# Tuning a minibinder against a NACHT-associated domain

Our target is the NACHT C-terminal Cysteine and Histidine-containing domain-containing protein from Picosynechococcus sp. PCC 7003, or possibly one domain of it.

Target sequence: MQTDTISQTLPARRRTAKRISERSLQPKSSREQALASQSLLKKLNKETNLDQRTRLVARLSAYVPDHPEIIPNLLTALRQARRKSTLKLAVDTLGQLIDLEQLPLVLPQVKHIYQTVTPNSPNRRYCYKLLWDWSKTLPYEAFQQAWSSC

Starting binder sequence: SKKQEKQAKKIVKDALELLEDQIKSSGKGTKFMLKILYNDLKKVKSLKDFKDSRQVFEFIPDEPVDKGYMSKKNSKKFRKIYKEFIDLINQ

The two are predicted to dock like this:
């Protein structure tokens, strides 16, 4: 290397801006996770707006997926939310959270919501999408048994 | 109007026939879910019922091919039926 001038000294390499997205997905330390979940719970305890409560419990599910407030708040969103973004978030979160053990407890409630909300509402359509996703992704016999238990 | 009621009955009939066809070729989960729509649509007796059945017509064009719920051929037919539905209810 006769001259180390130009090509090596150019800071043309920017810091990787795409790290912002990947950093938001990186695991956090146990302490950071505990503080984040405690902060979310404090906000949830004060929050009365349905759309905001739905966002809070969806975020909480990443830290404490078995927290007892998560499923009831997501079901309330399916029943009462008016914004499609809130309904979609509730469907996506429930679709990720509910496994075979929980299906008999949750599916009958989604079915009831589907059957009782206004027929021309987006709430009914989003409930139907969730039910259909379960009918395709979970064992059919478990789905059918949970559907019939009402 | 009587013209609208006749048109709605044709749209419902076409949709029911298409659902029957898709059901015959569908796996258990998809067949079960399509039967729910079929049974809801069979209950349509008035223009109000027809307008209230919008969820049936809206779901079918959104995701059925991408998720393997419906054949490409039947999905295309349902999109045409959905267009007729929308045109009628916006009269």
């Amino acid at each position: 290397m006769q001259t180390d001038t130009i090509s090596q000294t150019l800071p043309a390499r920017r810091r990787t801006a795409k790290r912002i997205s990947e950093r938001s997905l990186q695991p956090k330390s146990s302490r950071e996770q505990a503080l984040a979940s405690q902060s979310l719970l404090k906000k949830l305890n004060k929050e009365t707006n349905l759309d905001q409560r739905t966002r809070l419990v969806a975020r909480l599910s990443a830290y404490v997926p078995d927290h007892p407030e998560i499923i009831p708040n997501l079901l309330t969103a399916l029943r009462q939310a008016r914004r499609k973004s809130t309904l979609k978030l509730a469907v996506d979160t429930l679709g990720q959270l509910i496994d075979l053990e929980q299906l008999p407890l949750v599916l009958p409630q989604v079915k009831h919501i589907y059957q009782t909300v206004t027929p021309n509402s987006p709430n009914r359509r989003y409930c139907y999408k969730l039910l259909w996703d379960w009918s395709k992704t979970l064992p059919y016999e478990a789905f059918q048994q949970a559907w019939s238990s009402c | 109007s009587k013209k609208q009621e006749k048109q709605a009955k044709k749209i419902v009939k076409d949709a029911l026939e298409l659902l029957e066809d898709q059901i015959k070729s569908s796996g258990k989960g998809t067949k079960f879910m399509l039967k729910i729509l079929y049974n809801d649509l069979k209950k349509v007796k008035s223009l109000k019922d027809f307008k209230d059945s919008r969820q049936v017509f809206e779901f079918i064009p959104d995701e059925p091919v991408d998720k393997g719920y419906m054949s490409k051929k039947n999905s295309k037919k349902f999109r045409k039926i959905y267009k007729e539905f929308i045109d009628l209810i916006n009269q």

Every structure and every effect on binding we discuss is a computed prediction, not a measurement.

## 1. F32Y, D40W and E58K

We begin with F32Y, D40W and E58K together, and the design ranks far worse than the starting binder, which remains our reference.

No reliable bound arrangement emerges, so we can only consider what is given up. In the reference, binder Phe32 lies against target Phe143 and Trp147, where an added hydroxyl might be awkward. Binder Asp40 hydrogen-bonds to target Tyr114 and forms a salt bridge with Arg124, a charge pairing tryptophan cannot make. And binder position 58, near target Arg125, turns from negative to positive. Any of these could contribute.

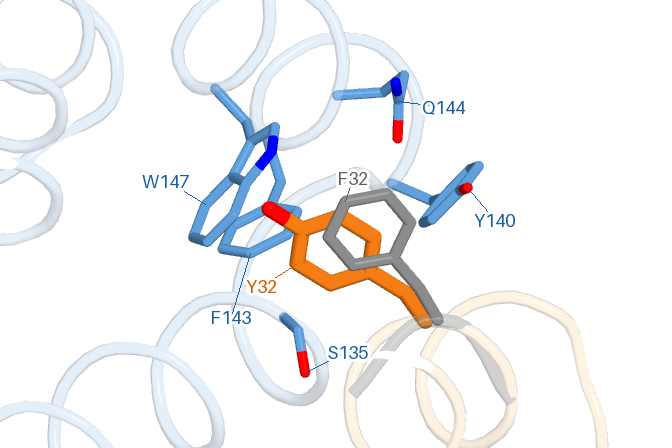
F32Y, with the variant overlaid on the earlier pose near target Phe143 and Trp147, shows the old side chain in gray, the new one in orange and target residues in blue. Here and below, any dashes link polar atoms that lie close in one sampled model; the discussion ignores those that don't recur across predictions.

## 2. R54T

With R54T alone, predicted affinity is essentially unchanged, and we keep the reference.

Binder Arg54 only grazes target Asn120, whereas threonine sits against it and forms hydrogen bonds. Binder Gln55 also gains a hydrogen bond to target Tyr114. But binder Ile36 loses its contact with target Tyr128, and binder Asp62 its salt bridge with target Arg125. The gains and losses may simply cancel.

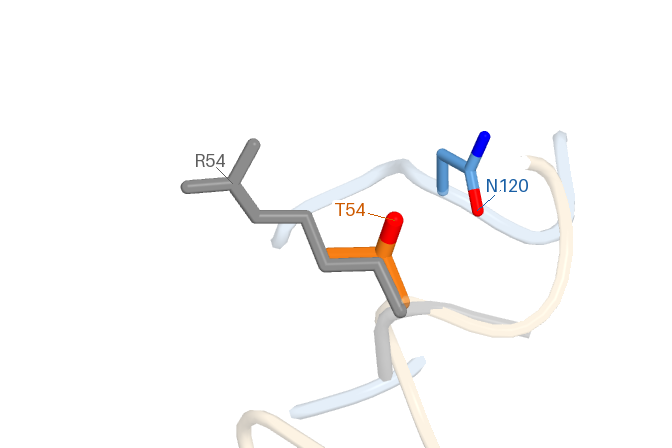
R54T is shown beside target Asn120.

## 3. D52E

Next comes D52E, which ranks about level with the reference and is not kept.

The change preserves the negative charge and lengthens the side chain by one carbon. Either residue at binder position 52 just brushes target Pro119 and Asn120, so the extra reach apparently finds nothing useful.

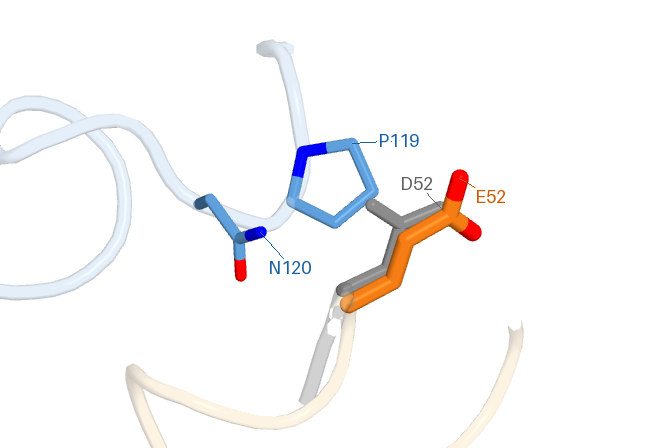
D52E is shown near the target loop residues Pro119 and Asn120.

## 4. K28Y, D52E and Q55E

Now we combine K28Y, D52E and Q55E. Predicted affinity decreases sharply, and the reference stays.

Binder Tyr28 still rests on target Tyr140, but the salt bridge that lysine makes with target Glu141 is gone. Binder Glu55 touches target Asn120 and Ser121 and pairs with Arg125, while binder Asp62 loses its own bridge to that arginine. So we exchange one partner for another there. Since D52E is neutral alone, suspicion falls on the other two changes, which we cannot separate.

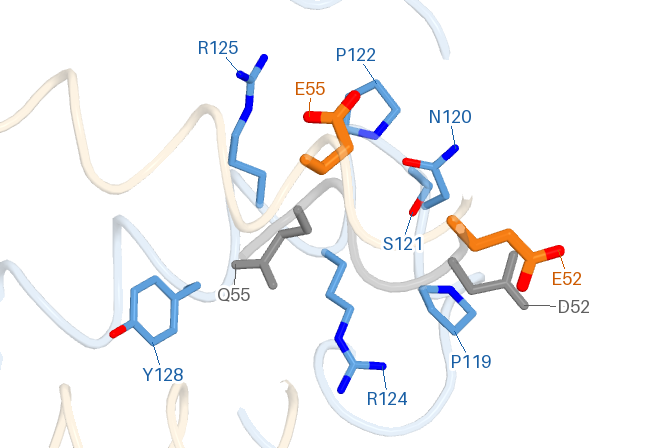
Q55E and D52E are shown with target Pro119, Asn120, Ser121 and Arg125.

## 5. D52L, R54N and E63D

The design carrying D52L, R54N and E63D ranks worse, so we set it aside.

Binder Leu52 stays at the margin, and binder Asn54 settles against target Asn120. At binder position 63, glutamate makes a salt bridge with target Lys129, but the shorter aspartate holds no lasting contact. The bridge from binder Asp62 to target Arg125 and a hydrogen bond from binder Tyr69 to target Asp133 also disappear. These combined polar losses may explain the decline, though no single change can be blamed.

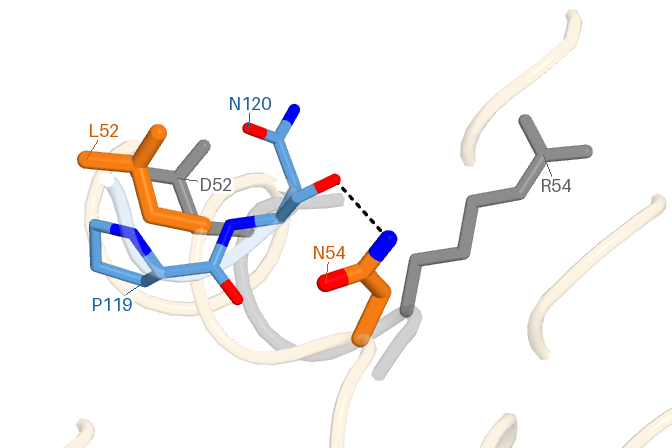
D52L and R54N are shown near target Pro119 and Asn120.

## 6. G29P

With the single change G29P, predicted affinity increases, and this design becomes the reference.

Binder Gly29 has no side chain and hardly reaches target Ser135 and Tyr140. The proline ring nestles against both, and against Lys136. Its neighbours benefit too: binder Thr30 hydrogen-bonds to target Lys136, and binder Phe32 meets target Tyr140, although the bond from binder Tyr69 to target Asp133 is lost. Proline often disrupts the middle of a helix but is well tolerated near its start. Here it plausibly fills a gap while restraining the backbone.

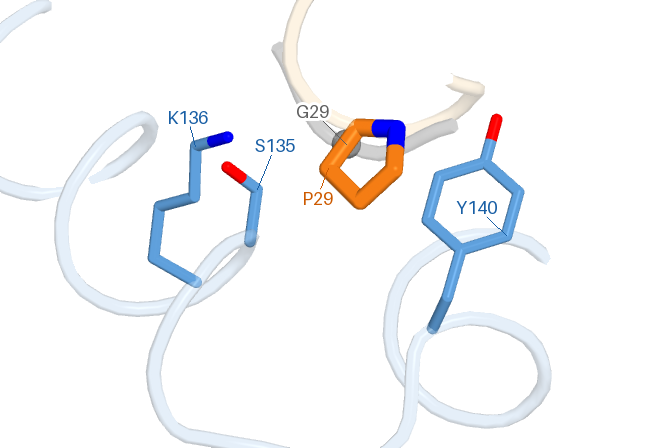
G29P is shown with target Ser135, Lys136 and Tyr140.

## 7. R54M

R54M ranks worse than our new reference and is dropped.

Methionine gives up the faint contact that binder Arg54 has with target Asn120. Elsewhere, binder Val56 gains contact with target Arg124 and Tyr128, while the Ile36 and Asp62 contacts that R54T loses vanish again. Threonine offers hydrogen bonds to Asn120 in return, and methionine offers none, which may be why the two changes fare differently.

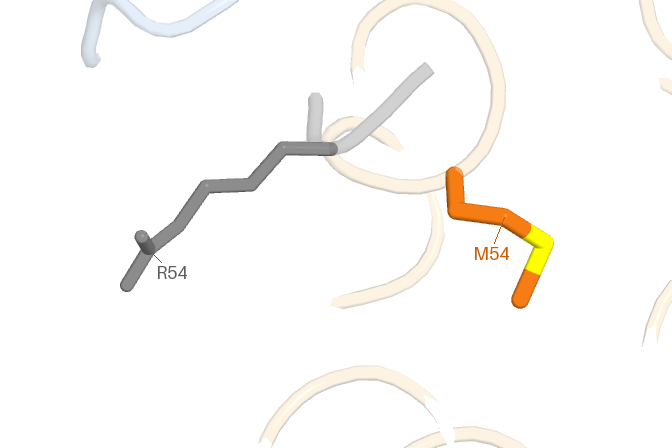
R54M is shown with the earlier binder overlaid on the new pose and no target residue near enough to draw.

## 8. M33F, D40Y and R54E

When M33F, D40Y and R54E are made together, we see a large decrease in predicted affinity, and none is retained.

Binder Phe33 keeps methionine's contacts with target Tyr128, Leu131, Trp132, Ser135 and Phe143. Binder Glu54 adds a hydrogen bond to target Asn120. Binder Tyr40, however, has no stable partner, so the links to target Tyr114 and Arg124 disappear, and binder Ile36 leaves Tyr114 as well. Losing Asp40 is the most visible explanation, but we cannot rule out crowding by the rigid ring at position 33.

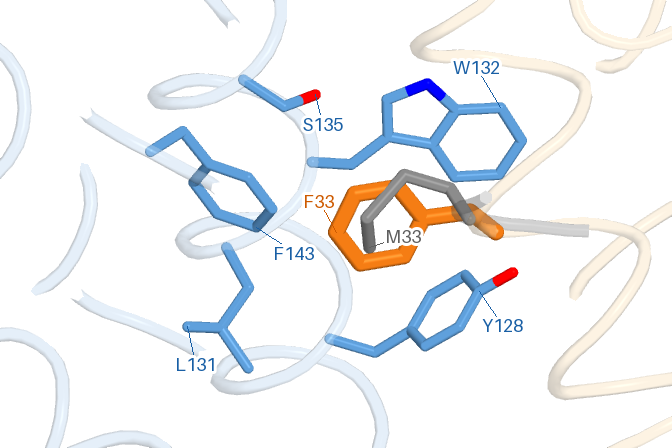
M33F is shown among target Tyr128, Leu131, Trp132, Ser135 and Phe143.

## 9. R54T, E58V and D62E

Here the changes are R54T, E58V and D62E. The design ranks worse, and the reference stands.

In the reference, binder Glu58 and Asp62 both form salt bridges with target Arg125. Glu62 preserves its bridge, but uncharged Val58 only skims the arginine. Binder Thr54 again hydrogen-bonds to target Asn120, while binder Thr30 loses its bond to target Lys136. R54T is neutral in the starting binder, so the missing acid at position 58 is a reasonable, though unproven, cause.

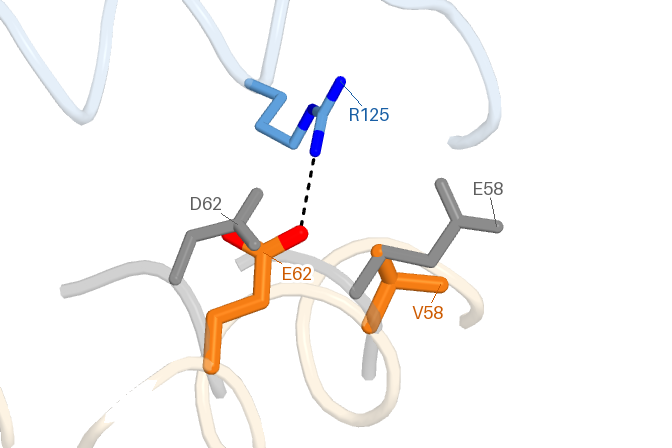
D62E and E58V are shown around target Arg125.

## 10. T30A, V44I and P61K

Taken together, T30A, V44I and P61K increase predicted affinity. We carry all three forward as the new reference.

The changed residues themselves explain little. Binder Ala30 gives up threonine's hydrogen bond to target Lys136 and is only lightly in touch with Trp132. Binder positions 44 and 61 have no consistent target contact before or after.

Around them, the interface shifts. Binder Asp40 now lies against target Tyr114 and hydrogen-bonds to Tyr128. Binder Phe32 trades target Gln144 for Ser135, and binder Met33 loses Ser135 and its backbone hydrogen bond to Tyr128. Alanine favors helices, and removing a proline can relieve helical strain, so the benefit may be indirect. The credit belongs to the group.

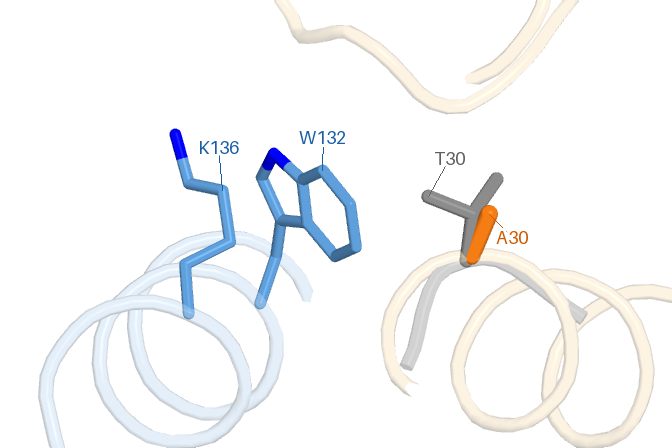
T30A is shown beside target Trp132 and Lys136.

## 11. D40L, R54K and K67E

Our next design has D40L, R54K and K67E, and it ranks far worse. We keep the reference.

The prediction yields no trustworthy complex. In the reference, binder Arg54 and Lys67 are peripheral, whereas binder Asp40 hydrogen-bonds to target Tyr114 and Tyr128 and pairs with Arg124. Leucine is similar in size but can make none of those polar interactions. Each design so far that replaces Asp40 falls steeply, which suggests it is an anchor, although other changes always accompany its loss.

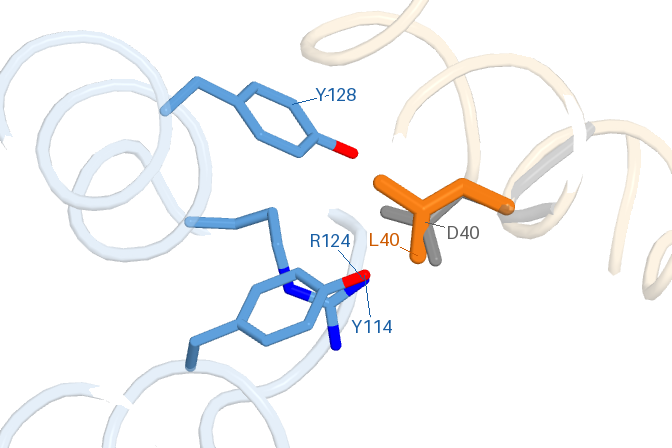
D40L is shown with the variant overlaid on the earlier pose, near target Tyr114, Arg124 and Tyr128.

## 12. E58D

For E58D alone, predicted affinity decreases, so glutamate stays.

Binder Glu58 reaches target Arg125 to form a salt bridge. Aspartate has the same charge but is one carbon shorter, and it makes no sustained contact. Binder Phe32 and Ile36 also lose some packing, and binder Asp52 loses a backbone hydrogen bond to target Asn120. Together with the lysine and valine designs, this suggests that position 58 needs both negative charge and reach.

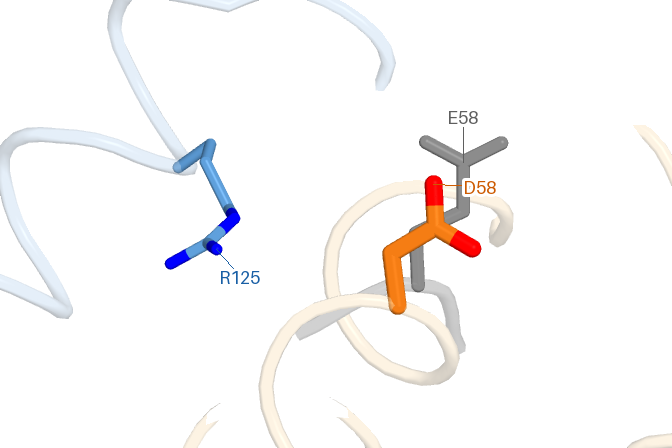
E58D is shown next to target Arg125.

## 13. K67Y

The loop change K67Y ranks worse and is not carried forward.

Locally, binder Lys67 makes only glancing contact with target Trp132 and Lys136, while tyrosine presses against both and hydrogen-bonds to Asp133 and Lys136. Farther away, binder Pro29 and Phe32 lose target Ser135, and binder Met33 leaves target Tyr128 for Ser135 and Phe143. The contacts give no clear explanation, but a gain at the edge may come at the cost of the central fit.

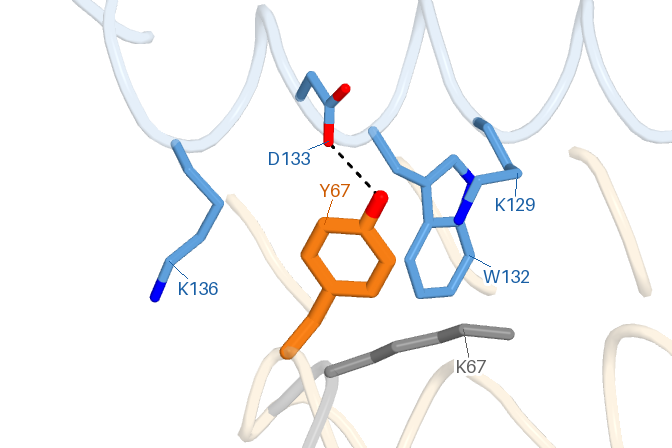
K67Y is shown with target Trp132, Asp133 and Lys136.

## 14. P64F

With P64F, the design ranks better, and we adopt it as the reference.

Binder Pro64 has no persistent contact with the target. Phenylalanine extends to target Trp132, which binder Met33 and Phe59 already touch, and binder Lys28 gains a backbone hydrogen bond to target Tyr140. Covering more of that large tryptophan ring with a nonpolar side chain is a likely source of the gain. Removing a proline from the helix may help too.

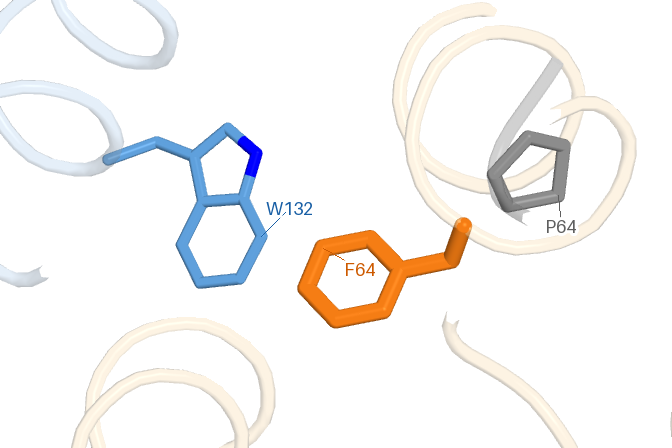
P64F is shown against target Trp132.

## 15. E63K

E63K reverses a charge, and predicted affinity holds about steady. The reference is unchanged.

At this stage, binder Glu63 touches target Lys129 without a salt bridge. Lysine loses that contact and brings a positive charge near target Arg125. Meanwhile, binder Gln55 gains contact with target Arg124, and binder Ala30 loses target Trp132. We might expect repulsion, but a flexible lysine may be able to keep its charge in water. Position 63 seems fairly tolerant in this reference.

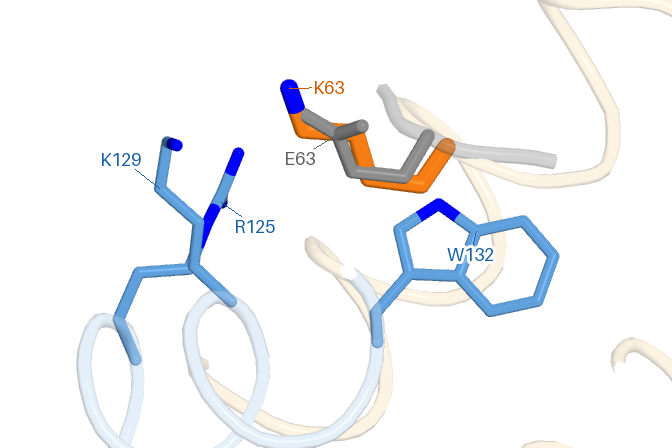
E63K is shown near target Arg125, Lys129 and Trp132.

## 16. L37A, D52N and Q55E

Combining L37A, D52N and Q55E decreases predicted affinity, and the reference is retained.

Binder Leu37 lies on target Tyr128, and the small alanine no longer reaches it. Binder Asn52 lacks the backbone hydrogen bond that Asp52 makes with target Asn120. Binder Glu55 gains a salt bridge with target Arg125 but gives up glutamine's hydrogen bond to the Asn120 backbone. Binder Lys28, Phe32 and Phe59 also lose interactions. The new bridge apparently cannot offset these losses, though we cannot divide the cost among the changes.

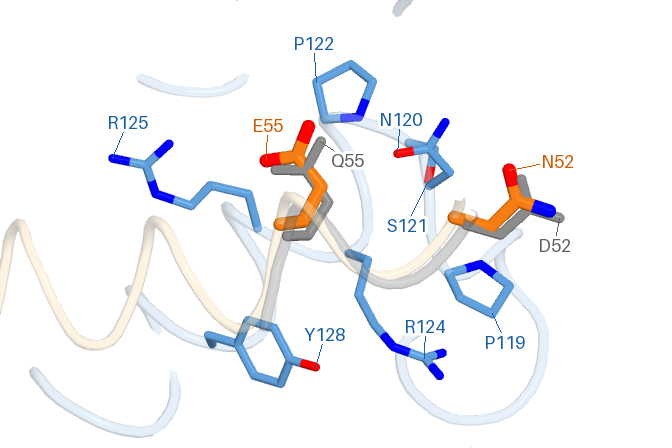
Q55E and D52N are shown with target Pro119, Asn120, Ser121 and Arg125.

## What this target asks of a binder

The best design overall is design 14, carrying G29P, T30A, V44I, P61K and P64F. It ranks far better than the start, and its interface is predicted with confidence.

Final binder sequence: SKKQEKQAKKIVKDALELLEDQIKSSGKPAKFMLKILYNDLKKIKSLKDFKDSRQVFEFIKDEFVDKGYMSKKNSKKFRKIYKEFIDLINQ

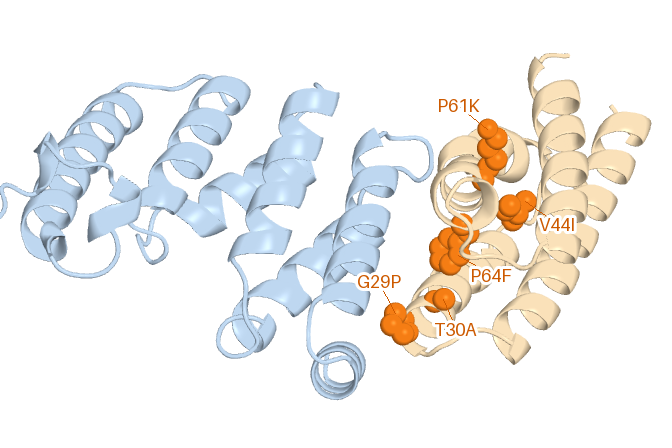
The final complex is shown with the target in pale blue, the binder in pale orange and the side chains that differ from the start as orange spheres.

The predictions favor a nonpolar centre laid over the target's aromatic residues. On the binder's second helix, Phe32, Met33, Ile36 and Leu37 together cover target Tyr114, Tyr128, Trp132, Tyr140, Phe143 and Trp147. From the third helix, binder Val56 meets Tyr128 and Phe59 spans Tyr128 and Trp132. The clearest individual gains come from a compact proline at binder position 29, against target Ser135, Lys136 and Tyr140, and an aromatic ring at position 64, against Trp132.

Around that centre, they favor polar side chains matched in charge and length. Binder Asp40 serves target Tyr114, Tyr128 and Arg124. Binder Glu58, with its full reach, joins Asp62 in pairing with target Arg125. Binder Lys28 pairs with target Glu141, while binder Asp52 and Gln55 hydrogen-bond to the backbone of target Asn120. Of these, only Glu58 has its value shown by a single change.

The predictions argue against shortening binder Glu58, or placing methionine at 54 or tyrosine at 67. Less directly, they discourage bulky or nonpolar replacements for Asp40, an acid at 55, and giving up Lys28 or Leu37. Above all, they favor new contacts that leave the central packing intact, because an extra hydrogen bond or salt bridge does not by itself make a design rank better.